Scientist: The target is bacterial ditrans,polycis-undecaprenyl-diphosphate synthase ((2E,6E)-farnesyl-diphosphate specific): MSDFLVVPHHIAIVMDGNGRWATRRFLPRLAGHKQGVDSLRRCARACVQRGVSVLTVFAFSSENWNRPADEVSGLMELLAMALAREVPQLKKDGVRLYFVGERTGLSPKVREGLAKAEEATAENTRLVLNVCFNYGGRWDIAQAAASLSARGEAITESSLHGAMGMAHVPDPDLVIRTGGEMRISNFLLWQAAYSEFFFSDRLWPDFDESALDEAIAAFGGRERRFGKTSEQILSAHPHPMPG

The starting nanobody, numbered sequentially, is: QVQLVESGGGLVQAGGSLRLSCAASGNISKIDSMGWYRQTPGSQRELVATIRYLLGRFAGNTNYVDSVKGRFTISGDNAKNTVYLQMSSLKPEDTAVYYCNLLLYGSGPRHRKNYWGQGTQVTVSS

The two are predicted to dock like this:
């Protein structure tokens, strides 16, 4: 009997390409962001159906540091409000929302909206959806260390891991980036240490179930090539879709 | 170290019921899932049911092999780190050794480890 996992437990996604999607269609950029939120809802449902337990998404990358801080904050607020409209359907689908990032820079209205969304979905168990708002991997490491220091706690790999923004879930098995770029862009710098990566040329609004299946198949196919005997493969069952 | 303690097997007439339990202890803070597999002599061990661990409890997705759907139910008791397999409407073809499985999430996707109980015999007579 061997170790096996065909379906990732935790998928993390850098969602890139909303702006380009709108520009190619001669639409306002807001239309691209709205379509991207709809794609997130569909992707979360697809994850539930495939037996993925954790989905983590990153709406902004380190490439946004070239923009004024007010513009980035405004985009985060628009995205948060758009996601809030999806909460009833996400709740129905069994999705638990968890927001990760620096909240003190967000308006009180946005902070309250995020808290209400978390509360409304807190009893759901089919999927944890982590939404990274106002997040950076370097920030996460720094805040974790500062938190431990303020509490007078020793800083070790274990304690730092427990103080990170994602401590409530295991590290991602698979990190996907859409939009054609092949880099991590200050996403989960600590948590992705052992993750496998999949880079998609699809823009985020075009990232559908077929694209998700391609990424999952690549993850599972690598396992088949590097260690399983015929007996292990025949006796192994992937974690299933919900009935 | 990890320990799995199984109980609940035995002899039962067709149509009857049994409840298997499996308590996990030791270094088990990184659980992916628990489940039940079964094996007959000369055959490969096959899945019966699994339940995913999420946010400190056995409340995630469940899976069943088609031959037991509607008859078997997997559930968990988070306070005891224990999973149960409630078996109803048992048939002679359910006769097998049932093994508890614990899958722990390691340092990455290729470092997960399976742990197995010693197995408990379930015998369903005609």
């Amino acid at each position: 009997m061997s170790d096996f996992l065909v379906v990732p437990h935790h998928i993390a996604i850098v969602m890139d390409g909303n702006g380009r999607w709108a520009t190619r269609r001669f639409l306002p950029r807001l239309a691209g962001h709205k379509q991207g939120v709809d794609s997130l809802r569909r992707c979360a449902r697809a994850c539930v159906q495939r037996g993925v337990s954790v989905l983590t998404v990153f709406a902004f990358s380190s490439e946004n540091w070239n923009r004024p801080a007010d513009e980035v904050s405004g985009l985060m607020e628009l995205l948060a409000m758009a996601l809030a409209r999806e909460v009833p359907q996400l709740k129905k689908d069994g999705v638990r929302l968890y927001f990760v990032g620096e909240r003190t820079g967000l308006s009180p209205k946005v902070r309250e909206g995020l808290a209400k969304a978390e509360e409304a979905t807190a009893e759901n168990t089919r999927l944890v959806l982590n939404v990274c708002f106002n997040y950076g991997g370097r920030w996460d490491i720094a805040q974790a260390a500062a938190s431990l220091s303020a509490r007078g706690e020793a800083i070790t790999e274990s304690s730092l891991h427990g103080a990170m923004g994602m401590a409530h879930v295991p590290d991602p098995d698979l990190v996907i980036r859409t939009g054609g770029e092949m880099r991590i862009s200050n996403f989960l710098l600590w948590q992705a240490a052992y993750s496998e990566f999949f880079f998609s040329d699809r823009l985020w609004p075009d990232f559908d179930e077929s694209a998700l299946d391609e990424a999952i198949a690549a993850f599972g196919g690598r396992e088949r090539r590097f260690g399983k005997t015929s007996e292990q493969i025949l006796s192994a069952h992937p974690h299933p879709m919900p009935g | 170290q990890v320990q799995l303690v199984e109980s609940g097997g035995g002899l039962v007439q067709a149509g009857g019921s049994l409840r298997l339990s499996c308590a996990a202890s030791g270094n088990i803070s990184k659980i992916d899932s628990m489940g039940w597999y079964r094996q007959t002599p000369g055959s490969q061990r096959e899945l019966v049911a699994t339940i995913r661990y999420l946010l400190g409890r056995f409340a995630g997705n469940t899976n069943y092999v088609d031959s037991v759907k509607g008859r078997f139910t997997i559930s968990g008791d988070n306070a005891k780190n224990t999973v149960y397999l409630q078996m109803s409407s048992l048939k002679p073809e359910d006769t097998a050794v049932y093994y508890c499985n614990l899958l722990l999430y390691g340092s990455g996707p290729r470092h997960r480890k399976n742990y197995w109980g010693q197995g408990t015999q379930v015998t369903v007579s005609s």

Colleague: All structures and outcomes here are predicted, not measured, and real binding may differ.

Scientist: What does P to R at position 109 of the binder do?

Colleague: It is expected to reduce affinity. In CDR3, P109 rests against target D173, E196 and F219; with arginine, no reliable pose emerges. Despite the nearby acids, compact, rigid proline may fit better.

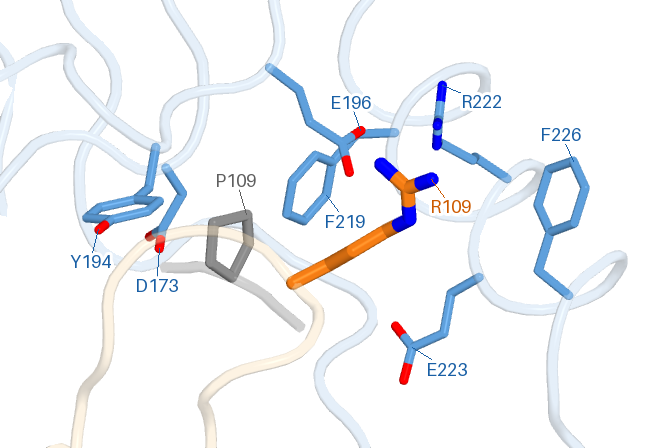
P to R at 109, overlaid on the parent pose near target D173, E196 and F219 (old side chain gray, new orange, target blue). Throughout, dashed lines are the polar contacts of just the one model drawn; only those that persist from model to model count as bonds in the text.

Scientist: And D to N at position 32 with R to Y at 52?

Colleague: Binding is far less likely, by the model. Both original residues touch target H9, and R52, in CDR2, hydrogen-bonds to target S53 and the G51 backbone. The variant has no dependable placement, perhaps because tyrosine cannot reproduce those bonds.

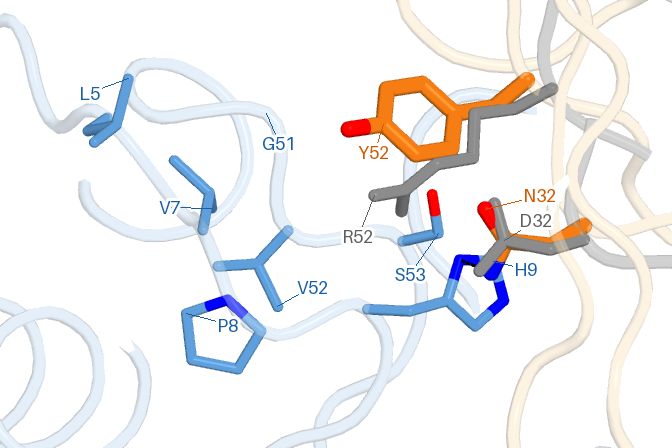
D to N at 32 and R to Y at 52, near target H9, G51 and S53.

Scientist: What about Y to F at position 105 with S to G at 107?

Colleague: These are expected to enhance affinity, and both enter the parent sequence. The pose shifts, and F105 contacts target H9 as well as P170, which tyrosine already touched. Position 107 only grazes target Y194 either way. Nonpolar ring packing may help, though glycine could contribute too.

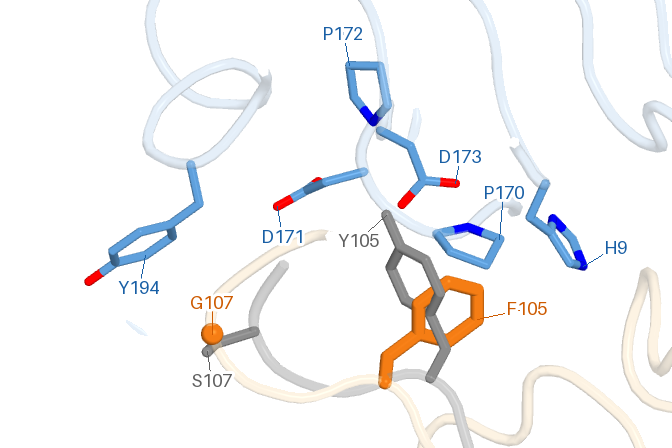
Y to F at 105 and S to G at 107, near target H9, P170 and Y194.

Scientist: Y to R at position 53, plus L to I at 55?

Colleague: A large reduction in affinity is expected. Binder Y53 hydrogen-bonds through its backbone to target H9, while L55 nestles among target R96, Y98, V128 and H168. The variant cannot be placed reliably, and either mutation could be responsible.

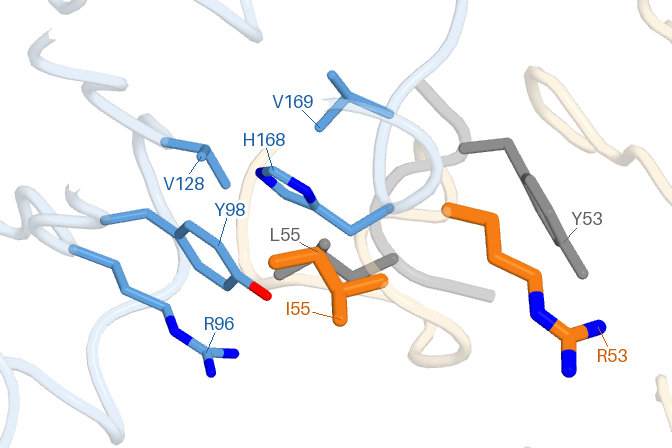
Y to R at 53 and L to I at 55, with target R96, Y98, V128 and H168.

Scientist: How does D to N at position 32 fare with L to E at 103?

Colleague: It is much less likely to bind, by the model, and finds no convincing pose. Binder D32 only brushes target H9 and L103 has no consistent contact, so lost contacts explain little.

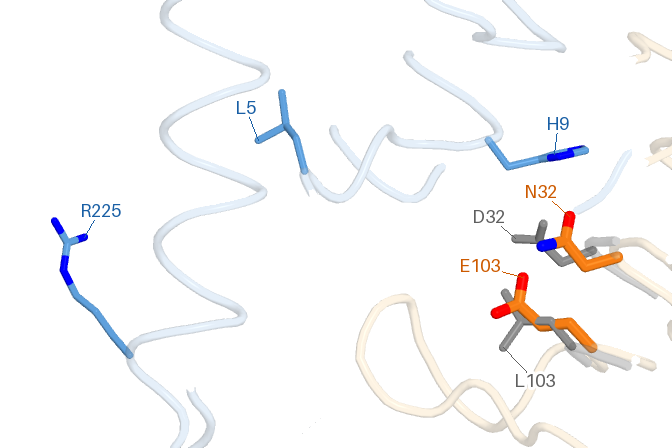
D to N at 32 and L to E at 103, near target L5, H9 and R225.

Scientist: Take R to G at position 110 and R to N at 112.

Colleague: Expect sharply reduced affinity. Binder R110 forms a salt bridge with target E196, and R112 with D173. Removing both charges probably unmoors CDR3, and the pose becomes uncertain.

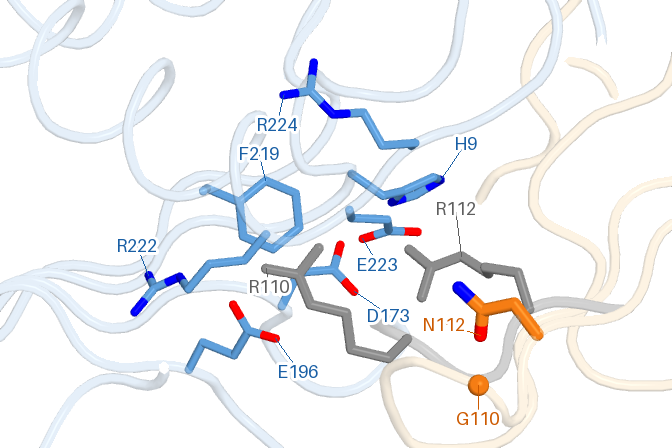
R to G at 110 and R to N at 112, overlaid on the parent pose near target D173 and E196.

Scientist: And L to I at position 55 with R to A at 112?

Colleague: The model makes binding far less likely, with no trustworthy pose. Alanine cannot pair with target D173, and isoleucine, branching nearer the backbone, may fit leucine's niche poorly.

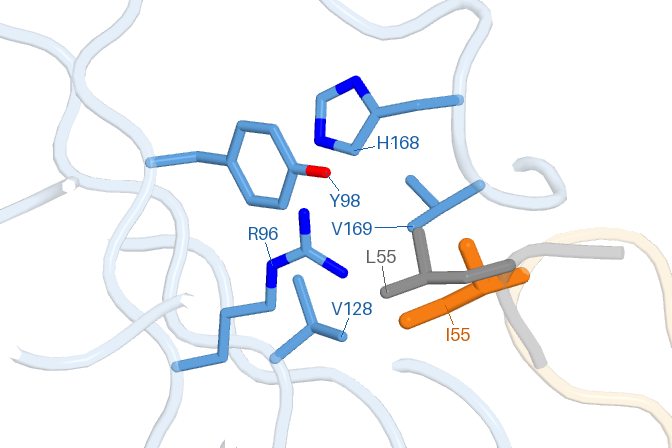
L to I at 55, beside target R96, Y98, V128 and H168.

Scientist: What follows from R to N at position 52 and L to S at 54?

Colleague: Affinity is expected to fall steeply, with no clear pose. Binder R52 reaches the target V7 backbone, and L54 covers target S53 and V128. Shorter, polar replacements plausibly sacrifice both reach and packing.

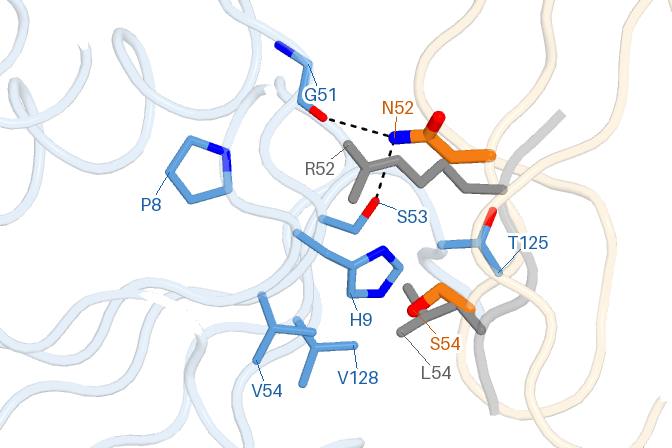
R to N at 52 and L to S at 54, near target H9, S53 and V128.

Scientist: P to K at position 109?

Colleague: That is expected to reduce affinity. The binder moves, and lysine merely skims target Y194, losing proline's contacts with D173, E196 and F219. As with arginine, a long, positive side chain seems a poor substitute.

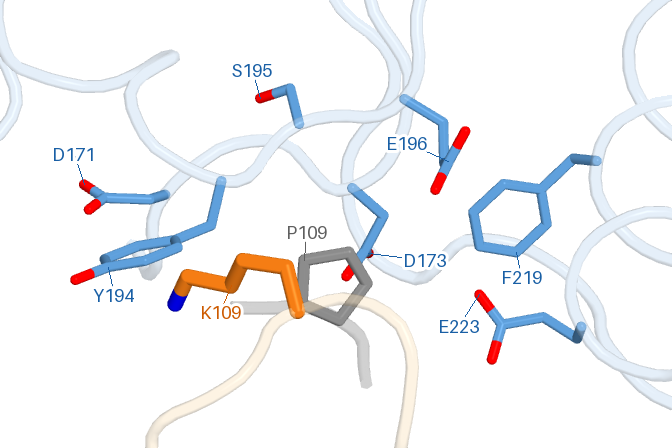
P to K at 109, near target D173, Y194, E196 and F219.

Scientist: How about D to N at position 32 with Y to I at 53?

Colleague: This variant is far less likely to bind, by the model. In a shifted pose, position 53 loses its backbone hydrogen bond to target H9, though binder L54 gains target T125. N32, like aspartate, scarcely touches H9; it recurs in unfavorable variants but never alone, so blame is uncertain.

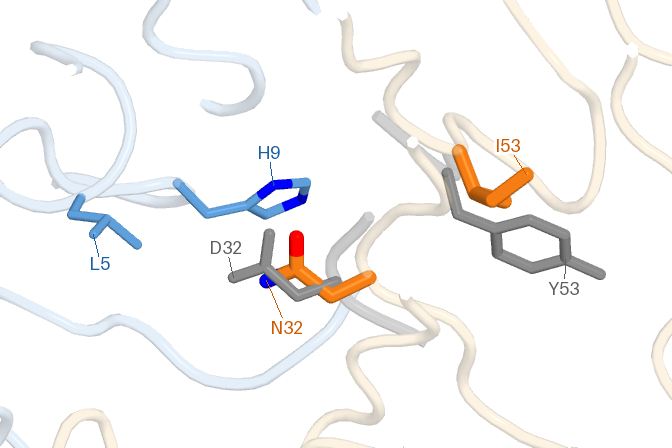
D to N at 32 and Y to I at 53, near target L5 and H9.

Scientist: And Y to E at position 53 alone?

Colleague: Enhanced affinity is expected, and the parent sequence takes this mutation. The backbone bond to target H9 persists, and a shift brings binder L54 against target L127. Glutamate's side chain shows no new contact, so the benefit may be indirect.

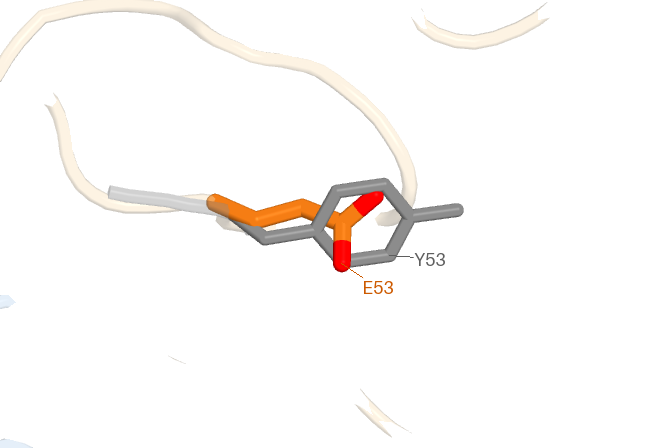
Y to E at 53, with no target residue close enough to draw.

Scientist: What of R to K at position 52 with L to R at 54?

Colleague: By the model, binding becomes much less likely, with no settled pose. Binder R52 now hydrogen-bonds to the backbone of target V7, P8 and G51, a network lysine's single amino group may not sustain. R54 also brings charge where leucine met target L127 and V128.

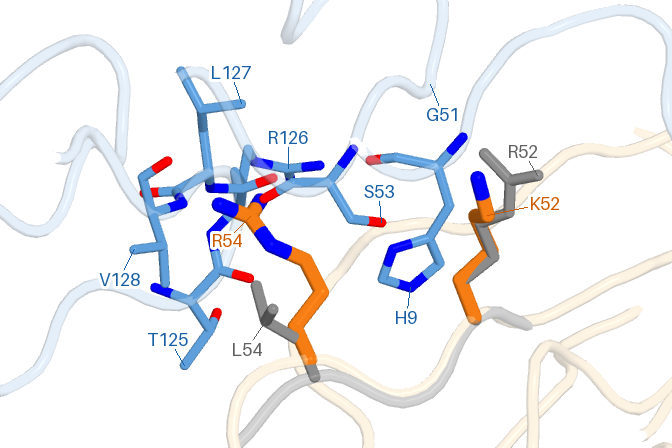
R to K at 52 and L to R at 54, overlaid on the parent pose near target G51, L127 and V128.

Scientist: D to E at position 32, together with L to P at 55?

Colleague: These are expected to reduce affinity greatly, leaving the placement unresolved. Binder D32 lies against target H9, and L55 against R96, V128 and H168. Proline could lose that packing and distort CDR2, while glutamate may be too long.

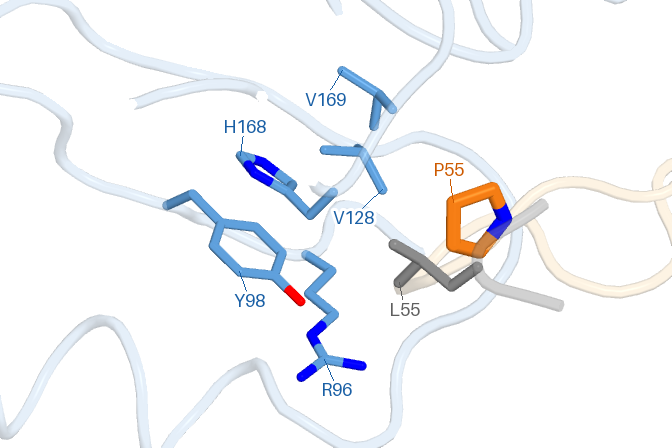
L to P at 55, overlaid on the parent pose near target R96, V128 and H168.

Scientist: And S to T at position 33 with N to D at 114?

Colleague: The pair is less likely to bind, by the model. The pose moves, but neither position holds a lasting contact before or after, so the contacts offer no explanation.

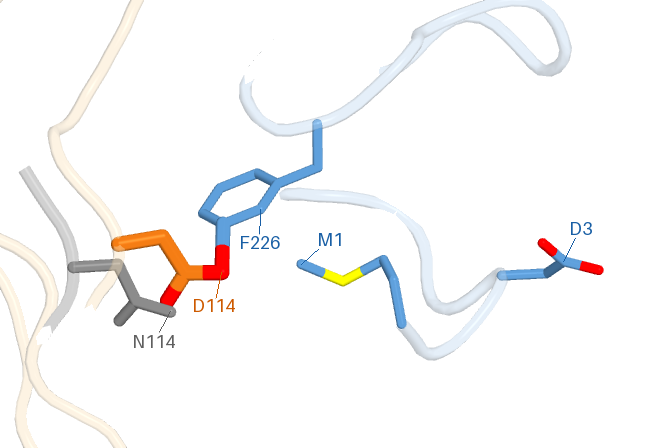
N to D at 114, near target M1, D3 and F226.

Scientist: What happens with R to N at position 52 and F to W at 105?

Colleague: Expected affinity drops sharply, and no credible pose remains. Asparagine is probably too short for arginine's backbone bonds, and tryptophan may crowd target H9 and P170, where phenylalanine sits.

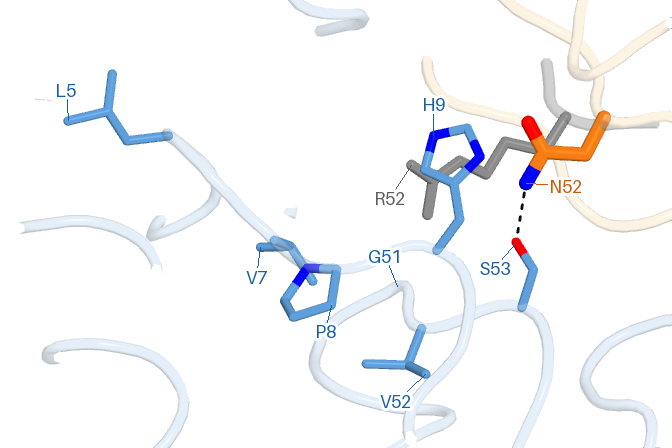
R to N at 52, near target V7, P8, H9 and G51.

Scientist: S to A at position 33, with L to V at 54?

Colleague: The variant is expected to enhance affinity and becomes the parent sequence. Unlike serine, A33 contacts target F4, as does binder T50 in the shifted pose. V54 keeps target S53 but gives up L127 and V128, while binder E53 adds hydrogen bonds to target H9 and S53. Smaller side chains may let the binder reseat, though neither mutation is isolated.

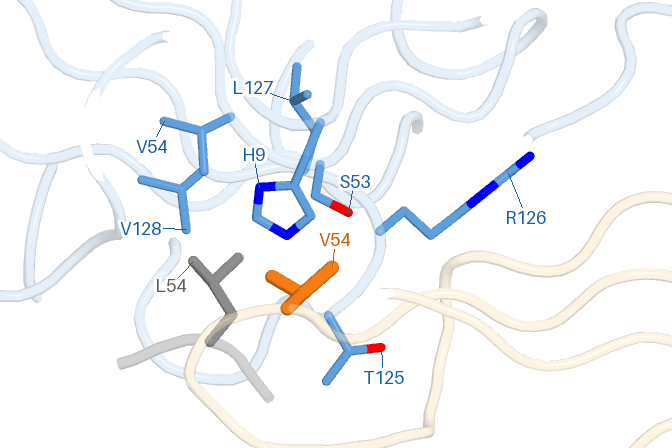
L to V at 54, near target S53, L127 and V128.

Scientist: Which design is best overall?

Colleague: That one, carrying A33, E53, V54, F105 and G107. By the model, it is far more likely to bind than the start, with a confident interface: QVQLVESGGGLVQAGGSLRLSCAASGNISKIDAMGWYRQTPGSQRELVATIREVLGRFAGNTNYVDSVKGRFTISGDNAKNTVYLQMSSLKPEDTAVYYCNLLLFGGGPRHRKNYWGQGTQVTVSS

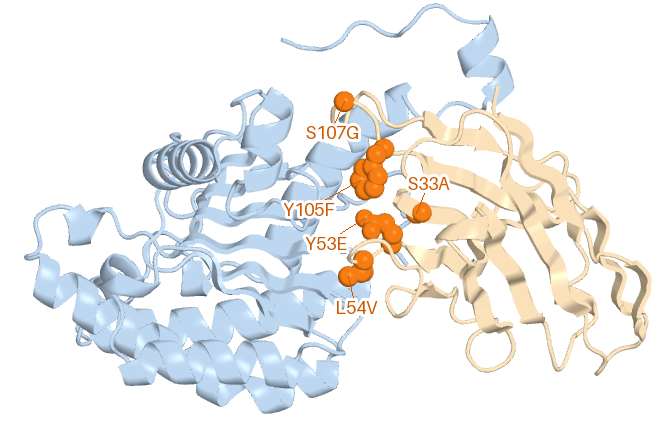
The final complex, target pale blue and binder pale orange, with side chains changed from the start as orange spheres.

Scientist: So what does this target want?

Colleague: The predictions favor arginine at binder position 52 for the backbone of target V7, P8 and G51, glutamate at 53 and phenylalanine at 105 beside target H9, and leucine at 55 against target R96, Y98, V128 and H168. In CDR3, they favor proline at 109 and arginines at 110 and 112, paired with target E196 and D173. Small, nonpolar A33 and V54 suit the final pose, where binder A33, T50, N101 and L103 meet target F4.

They disfavor long, positive side chains at 109. On the weaker evidence of paired mutations, they also argue against replacing D32, R52 or L55, putting serine or arginine at 54, or removing the charges at 110 and 112.